# Nanobody mutants against a toxin from Alphaproteobacteria

The target is a toxin from Alphaproteobacteria: MPVKRTPQAEADLINIFLESAQRFGTKQAEIYAAKLSACFELLETMPSMARERLEISPPVRVHFHGSHVIVYAVEGDDILLLRVLHERRDWERELQ

The starting nanobody, numbered sequentially along its chain: QLQLVESGGGLVQAGGSMRLSCAASGTSIVLAMGWHRQAPGKQRELVARIYKGTTTYDDSVKGRFTISRDNTKNTVYLQMNSLKVEDTAVYYCAAVGLPRGGGYHLRWYWGQGTQVTVSS

This is the structural model for those sequences.
Amino acid sequence: MPVKRTPQAEADLINIFLESAQRFGTKQAEIYAAKLSACFELLETMPSMARERLEISPPVRVHFHGSHVIVYAVEGDDILLLRVLHERRDWERELQ
Amino acid sequence: QLQLVESGGGLVQAGGSMRLSCAASGTSIVLAMGWHRQAPGKQRELVARIYKGTTTYDDSVKGRFTISRDNTKNTVYLQMNSLKVEDTAVYYCAAVGLPRGGGYHLRWYWGQGTQVTVSS
């Protein structure tokens, strides 16, 4: 079952996939997508592994993976992906 | 599993119009859909794609081609107007989707392709 995600997170994931395919080819894009998916599954098993960032409103949890920052919230026993942003961007400012 | 079935290709005179259709069926969740093309001796290239009303076009087809999607049927259309000889190619329907089952990653799905031939 795919991880729960907001419309914004879904768009982020698709844009990452399309950009990766353009730059590195469709095979490499699928490899990276599989690594991201495995990371989401890890977060599902341990939702609180990243600390809650109370300085952001509403509070979120942030996990770094590869060149991206995974922004999520905990909903019961599951996670909700809020955003997946490139680490070189000013992602803290984008979360204001 | 996701299967893509194209229709609508064929022979057309330069300046003419043609509409391609592609229906997606299967158990995978379909997120983005679009069209790529491959001319003889060239690499497959993006023509157009659509995701939730956002469209992207290759510069060579802007203003001439229009992509649209019927989400209730998971069907994408490519309206091609003012066709040129250089538009001659095999056109492939493409989709980005999620395979069935937990923990799956985004994947590309491709149709078999349909020939579009533009004669002068």
């Amino acid at each position: 079952m795919p991880v729960k995600r907001t419309p914004q997170a879904e768009a982020d994931l698709i844009n990452i996939f399309l950009e990766s395919a353009q730059r590195f080819g469709t095979k490499q894009a699928e490899i990276y997508a599989a690594k991201l998916s495995a990371c989401f599954e890890l977060l599902e098993t341990m939702p609180s592994m990243a600390r809650e960032r109370l300085e952001i409103s509403p509070p979120v949890r942030v996990h770094f993976h590869g060149s991206h920052v995974i922004v999520y919230a905990v909903e019961g026993d599951d996670i909700l992906l809020l955003r997946v942003l490139h680490e070189r961007r000013d992602w803290e400012r984008e979360l204001q | 599993q996701l299967q893509l079935v194209e229709s609508g290709g064929g022979l057309v005179q330069a300046g003419g119009s043609m509409r391609l259709s592609c229906a997606a069926s299967g158990t995978s969740i379909v997120l983005a859909m679009g069209w790529h093309r491959q001319a003889p001796g060239k690499q497959r290239e993006l023509v157009a794609r659509i995701y939730k009303g956002t469209t992207t076009y290759d510069d060579s087809v802007k203003g001439r081609f229009t992509i649209s999607r019927d989400n209730t049927k998971n069907t994408v259309y490519l309206q091609m107007n003012s066709l040129k000889v250089e538009d001659t190619a095999v056109y492939y329907c493409a989709a980005v989707g999620l395979p069935r089952g937990g923990g799956y990653h985004l994947r590309w799905y491709w149709g078999q392709g349909t020939q579009v031939t533009v004669s002068s």

All structures and binding effects here are computed predictions, and none has been tested experimentally.

## CDR3 and the helical surface around target F17

Problem: The first mutant combines H105D and L106G in the binder's CDR3. H105 rests against target A33 and A34, and L106 against target L13, I14 and F17. Does the pair improve binding, or is it a liability?

Solution: It is predicted to be a serious liability, and the starting design is kept. The mutant has no reliable bound model. Glycine removes a hydrophobic side chain and aspartate puts a charge beside two alanines, so either could be responsible.

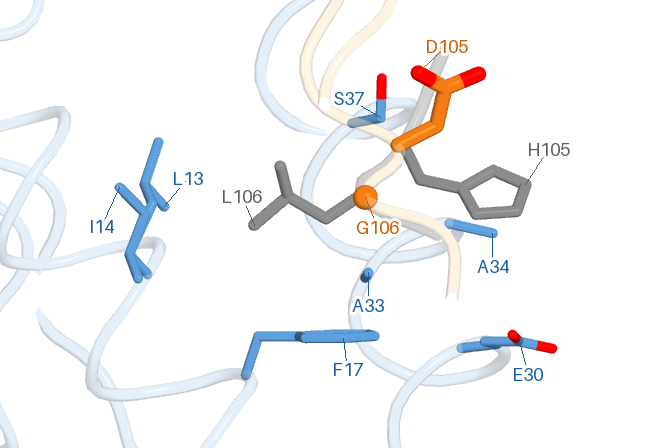
L106G and H105D near target L13, I14, F17, A33 and A34, with old side chains gray, new ones orange and target residues blue. In every panel, a dashed line is a polar contact in that particular model; a bond that most other predictions lack is treated as absent in the text.

Problem: Binder V96, early in CDR3, lies against target F17. How would you characterise the effect of V96A on binding?

Solution: Favourable: predicted binding improves, and this becomes the best design so far. A96 still meets F17, while binder A32 and Y51 gain contact with target L18, and binder W110 with target T26. The smaller side chain may let the surrounding surfaces settle closer together.

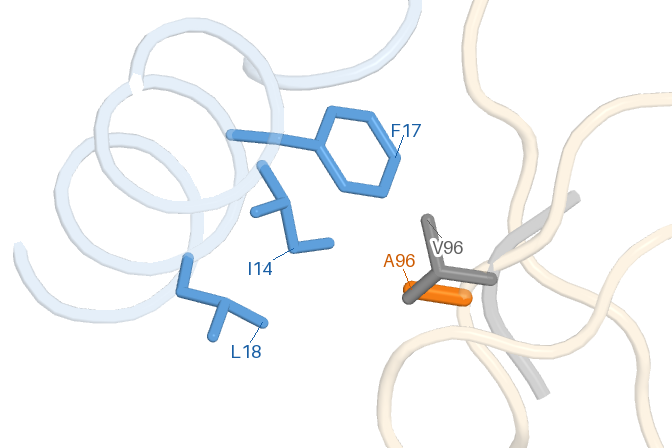
V96A beside target I14, F17 and L18.

Problem: Binder W108 in CDR3 spans target F17, L18, A21, T26 and E30, and its backbone hydrogen-bonds to E30. What is the expected binding outcome of W108I?

Solution: Probably greatly diminished binding, so W108 stays. The mutant cannot be placed on the target with confidence. Isoleucine is hydrophobic too, but is presumably too small to cover the surface that the broad indole ring does.

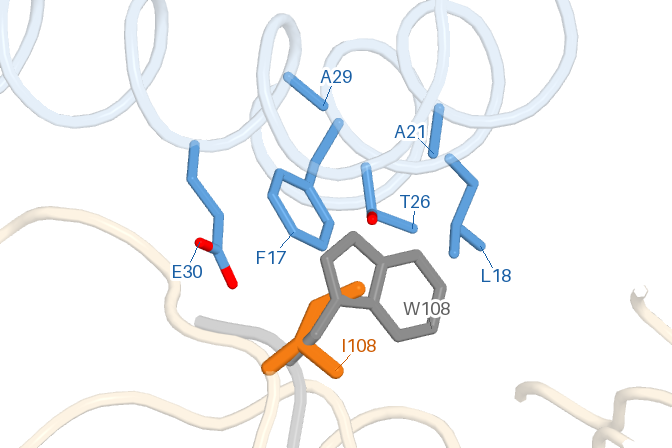
W108I among target F17, L18, A21, T26 and E30.

Problem: Binder L106 nestles among target L13, I14 and F17. Does L106W leave the target bound more firmly than the best design so far does?

Solution: No, much less firmly by prediction, and leucine is retained. No dependable bound arrangement emerges. A likely reason is that a space suited to leucine cannot take a large, rigid ring system.

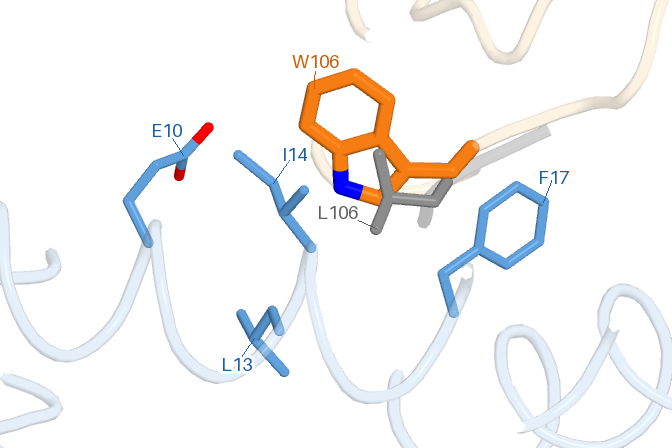
L106W beside target E10, L13, I14 and F17.

## CDR3 and the target's N-terminal segment

Problem: Binder A96 contacts target F17, and binder Y104 in CDR3 leans on target P2. What happens to affinity when A96L and Y104V are introduced?

Solution: Predicted affinity falls sharply, and neither mutation is kept. There is no trustworthy model of the new contacts. Crowding by L96 would fit the earlier preference for alanine over valine, but V104 may also contribute.

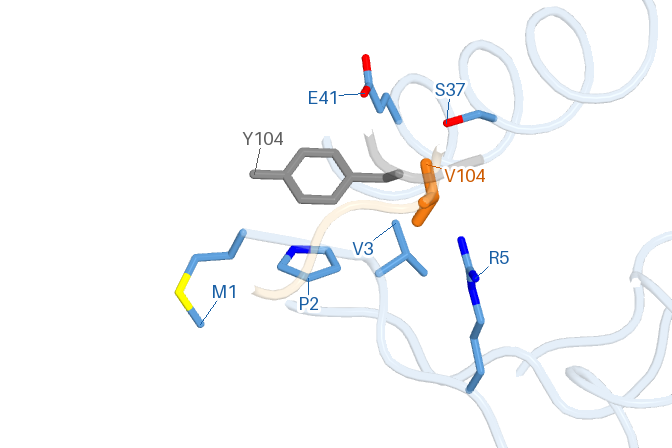
Y104V, with the mutant laid onto the earlier design's pose, near target P2, V3, R5 and S37.

Problem: Binder L98 in CDR3 only grazes target R5, while binder Y104 sits on target P2. Up, down or flat: how does the mutant with L98H and Y104L affect binding?

Solution: Up, in the prediction, and both mutations join V96A in the best design so far. H98 hydrogen-bonds to target R5, and L104 fits against target R5, L13 and F40. Either the polar bond or leucine's reach into a hydrophobic patch could explain the gain.

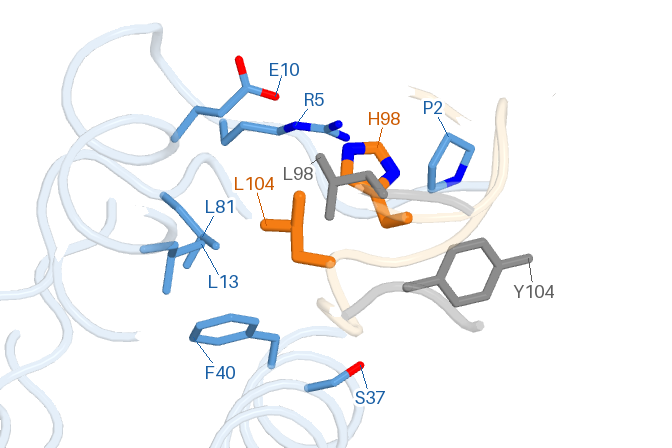
Y104L and L98H near target P2, R5, L13 and F40.

## Along CDR3 and across to CDR2

Problem: Binder G101 in CDR3 brushes target P2, and binder W108 covers target F17, L18, A21, T26 and E30. Does G101A with W108R improve binding, or is it a liability?

Solution: It is a major predicted liability, and both are dropped. The bound geometry is too uncertain to read. Putting charged arginine on a largely nonpolar patch is a plausible cause, though losing glycine's flexibility could matter too.

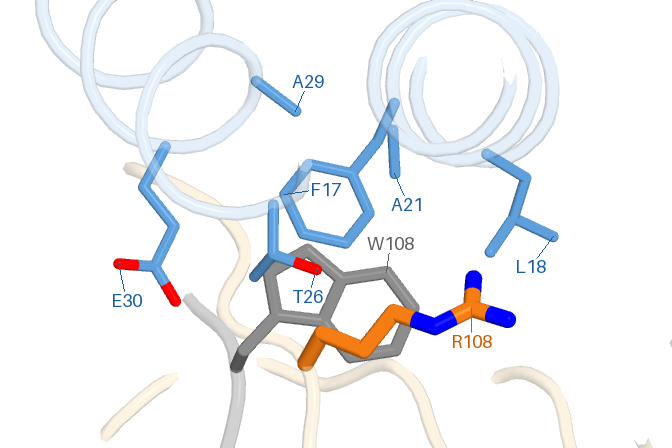
W108R among target F17, L18, A21, T26 and E30.

Problem: Binder G102 in CDR3 skims target P2 and R5, while binder L104 engages target R5, L13 and F40. How would you characterise the effect of G102Y with L104P?

Solution: Unfavourable: modelled binding suffers, so the pair is set aside. Y102 rests on target P2, but P104 makes only glancing contact with target R5 and S37, and binder L106 loses target L13. Proline may both vacate the hydrophobic patch and reshape the loop.

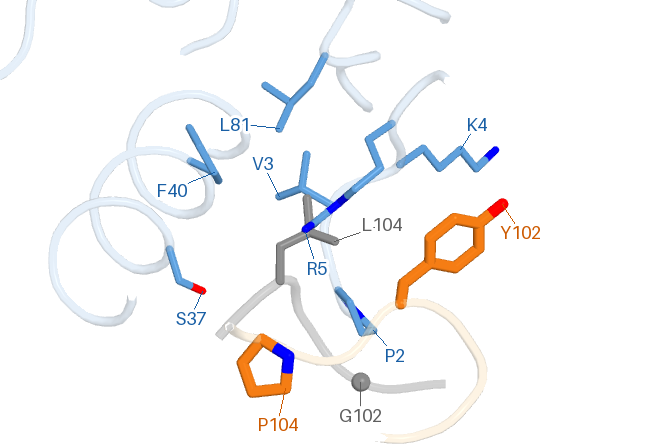
L104P and G102Y near target P2, R5, S37 and F40.

Problem: Binder Y51 in CDR2 lies across target I14 and L18, and binder R107 in CDR3 hardly reaches target F17 and E30. What is the expected binding outcome of Y51T with R107K?

Solution: Probably diminished binding, and neither is carried forward. T51 keeps only a faint contact with target L18, while K107 stays as peripheral as arginine. Binder L104 gains a backbone hydrogen bond to target S37, but binder W110 loses target T26. Lost aromatic packing at position 51 is a reasonable, unproven explanation.

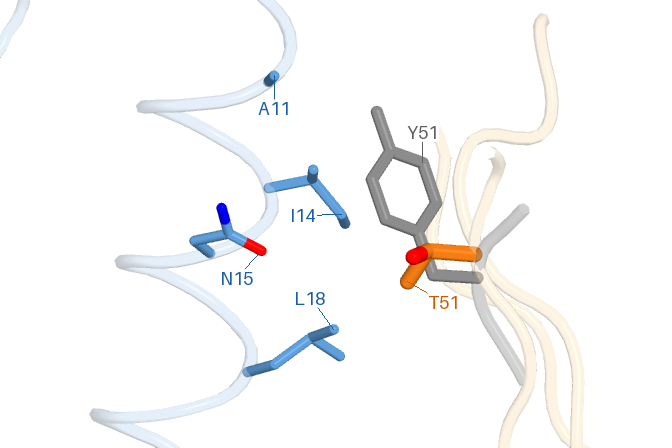
Y51T beside target A11, I14, N15 and L18.

Problem: Binder H105 touches target A33, A34 and S37, and binder W108 touches target F17, L18, A21, T26 and E30. Do H105P and W108L leave the target bound more firmly than the best design so far does?

Solution: No, the predicted hold is far weaker, and both are discarded. P105 keeps the two target alanines. L108 keeps F17, T26 and the backbone bond to E30, but no longer covers L18 or A21. Binder Y51 gains target A11, while binder L104 and W110 lose target L13 and T26, respectively. The smaller footprint at 108 probably hurts, and proline may add strain.

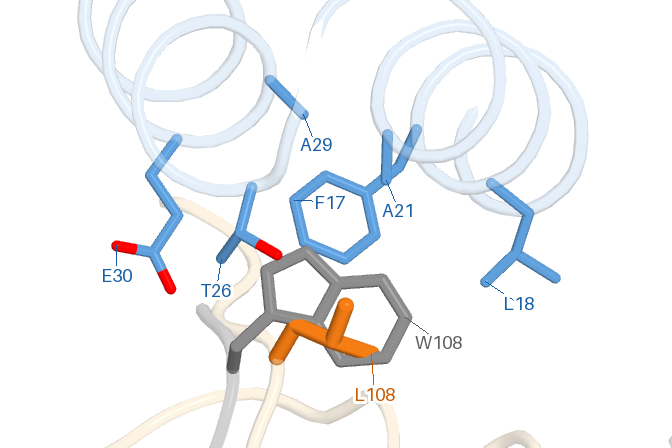
W108L among target F17, L18, A21, T26 and E30.

## CDR1 and the loop positions near target R5

Problem: Binder S28 in CDR1 has no lasting contact with the target, and binder H98 hydrogen-bonds to target R5. What happens to affinity when S28G and H98L are introduced?

Solution: Computed affinity rises, making this the best design so far. G28 also stays clear of the target, and the restored L98 merely grazes R5. The contacts do not explain the gain, though they suggest that the histidine's hydrogen bond is dispensable.

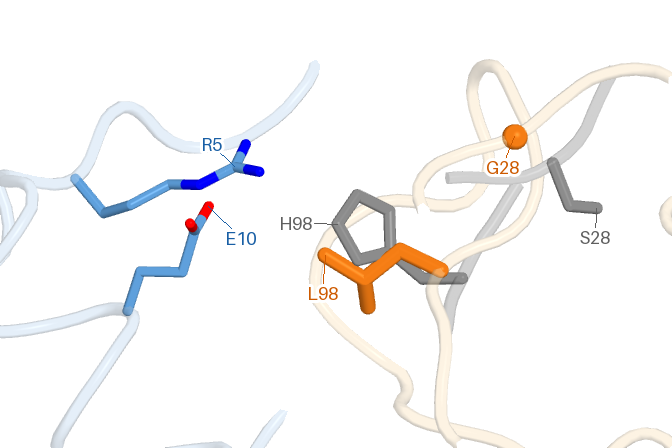
H98L and S28G, shown with target R5 and E10.

Problem: Binder G101 now makes no consistent target contact, and binder L104 sits among target V3, R5, L13 and F40. Up, down or flat: how does the mutant with G101N and L104Y affect binding?

Solution: Down, as modelled, so G101 and L104 remain. N101 finds no steady partner. Y104 contacts target P2, V3 and E41, hydrogen-bonds to the backbone of target M1 and uses its own backbone to bond to R5. It leaves L13 and F40, however, and binder L31 loses target E10. The polar bonds may not repay the lost hydrophobic packing.

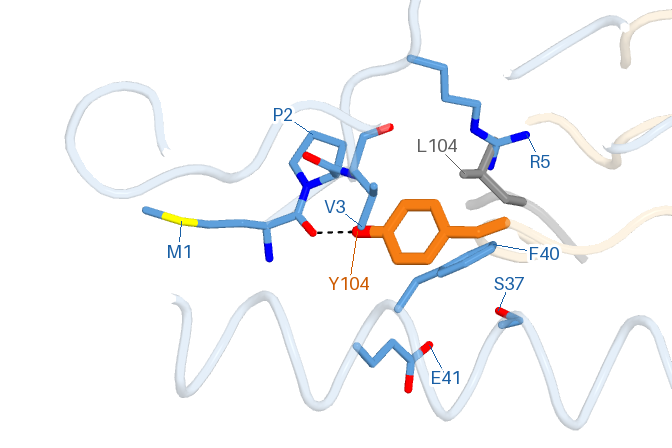
L104Y near target M1, P2, V3, R5, F40 and E41.

## The three CDRs along the target's helices

Problem: Binder R49 in CDR2 lies against target L18, while binder R107 just brushes target F17 and E30. Does R49I with R107L improve binding, or is it a liability?

Solution: It is predicted to be a severe liability, and both arginines stay. No convincing complex is obtained, so the cause is unclear. Isoleucine may lack the reach of R49, or removing two positive charges may matter.

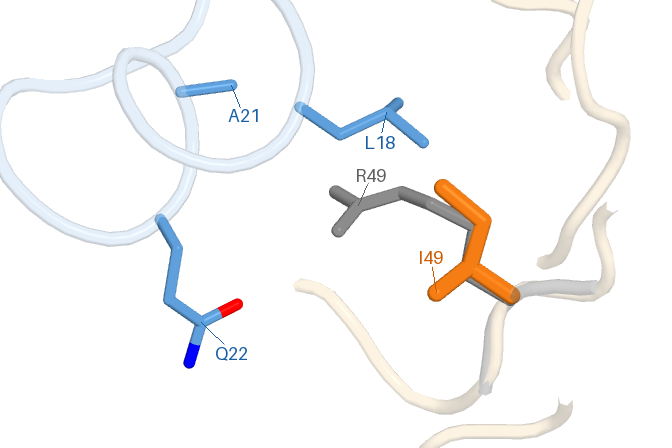
R49I, with the mutant laid onto the earlier design's pose, near target L18, A21 and Q22.

Problem: Binder L104 contacts target V3, R5, L13 and F40, and its neighbour H105 contacts target A33 and A34. How would you characterise the effect of L104Q with H105S?

Solution: Unfavourable: binding is expected to suffer, and the mutant is not kept. Q104 rests only on target P2, and S105 only on target A33. Polar glutamine probably suits the hydrophobic patch poorly, and serine covers less surface, but their shares cannot be separated.

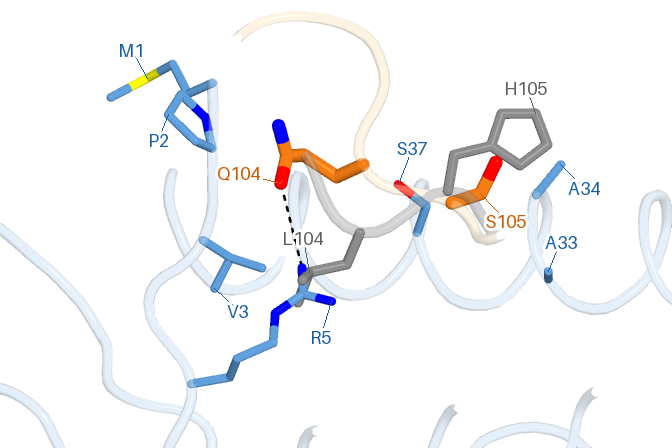
L104Q and H105S near target P2, V3, R5, A33 and A34.

Problem: Binder L31 in CDR1 meets target E10 and I14, and binder Y51 also meets I14. What is the expected binding outcome of L31R with Y51K?

Solution: Probably much diminished binding, so neither is adopted. Both new residues still touch target I14. R31 adds a salt bridge with target E10, and K51 contacts target L18 and hydrogen-bonds to target N15. These contacts alone do not explain the drop. One possibility is the cost of stripping water from two charges beside a hydrophobic surface.

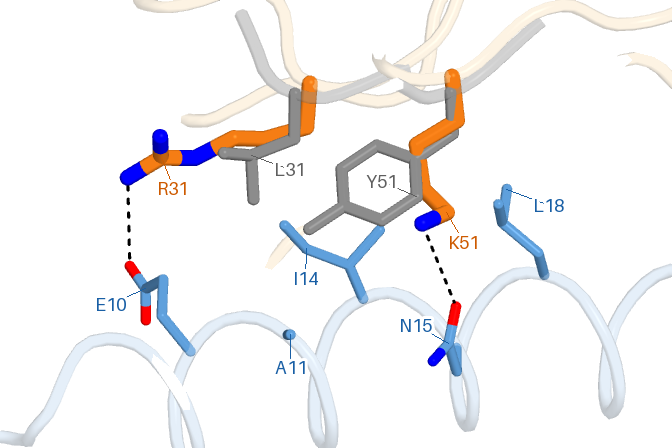
Y51K and L31R beside target E10, I14, N15 and L18.

Problem: Binder T56 in CDR2 lightly touches target Q22, and binder L106 presses against target L13, I14 and F17. Do T56N and L106T leave the target bound more firmly than the best design so far does?

Solution: No, far less firmly in the prediction, and both are rejected. N56 remains marginal at Q22, while T106 keeps only F17. Binder L98 gains target E10, and the backbone of binder G102 bonds to target R5. These additions apparently cannot offset the packing lost with the shorter, more polar threonine.

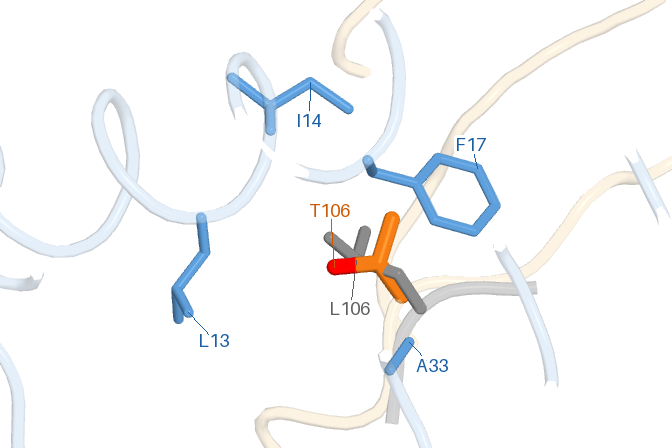
L106T beside target L13, I14, F17 and A33.

Problem: Binder L104 occupies the patch formed by target V3, R5, L13 and F40. What happens to affinity when L104F is introduced?

Solution: Predicted affinity falls, and leucine stays. F104 keeps all those partners and adds target S37 and L81, so lost contacts are not the explanation. The larger, flat ring may fit less comfortably than branched leucine.

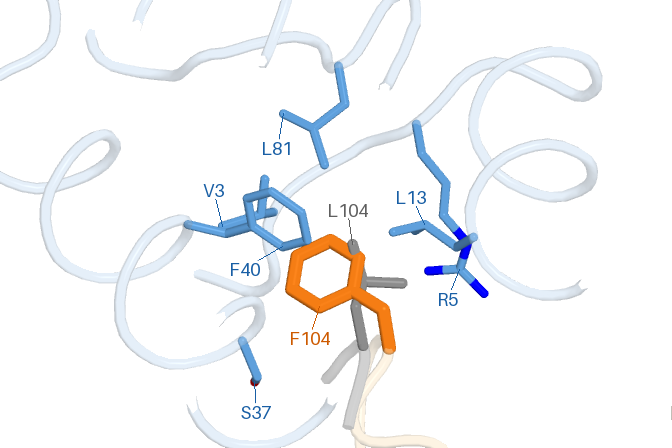
L104F among target V3, R5, L13, S37, F40 and L81.

## The whole interface

The best design overall carries S28G, V96A and Y104L: QLQLVESGGGLVQAGGSMRLSCAASGTGIVLAMGWHRQAPGKQRELVARIYKGTTTYDDSVKGRFTISRDNTKNTVYLQMNSLKVEDTAVYYCAAAGLPRGGGLHLRWYWGQGTQVTVSS

It is predicted to bind far better than the starting nanobody, and its interface is modelled with confidence.

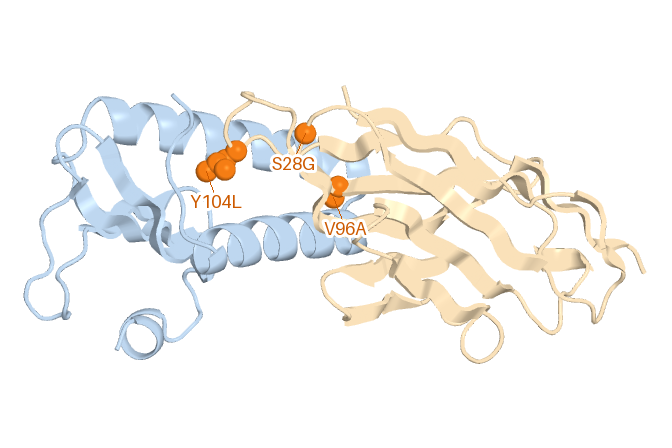
The final complex, with the target pale blue, the binder pale orange and side chains that differ from the start as orange spheres.

The predictions favour closely fitted hydrophobic packing, mostly from CDR3. Binder position 108 prefers tryptophan, spread over target F17, L18, A21, T26 and E30. Leucine is favoured at 106, against target L13, I14 and F17, and at 104, against target V3, R5, L13 and F40. Position 96 does best with a small alanine beside target F17.

Around this core, binder L31, A32, R49 and Y51 cover the helix face bearing target I14 and L18. Binder H105 rests on target A33 and A34, and framework W110 on target T26. The evidence for keeping L31, R49, Y51 and H105 comes only from paired mutations, as does that for binder G28 and L98.

The predictions argue against shrinking binder W108, enlarging positions 96, 104 or 106, and replacing hydrophobic packing with polar or charged groups. On this target, an extra hydrogen bond, salt bridge or contact does not by itself mean better predicted binding.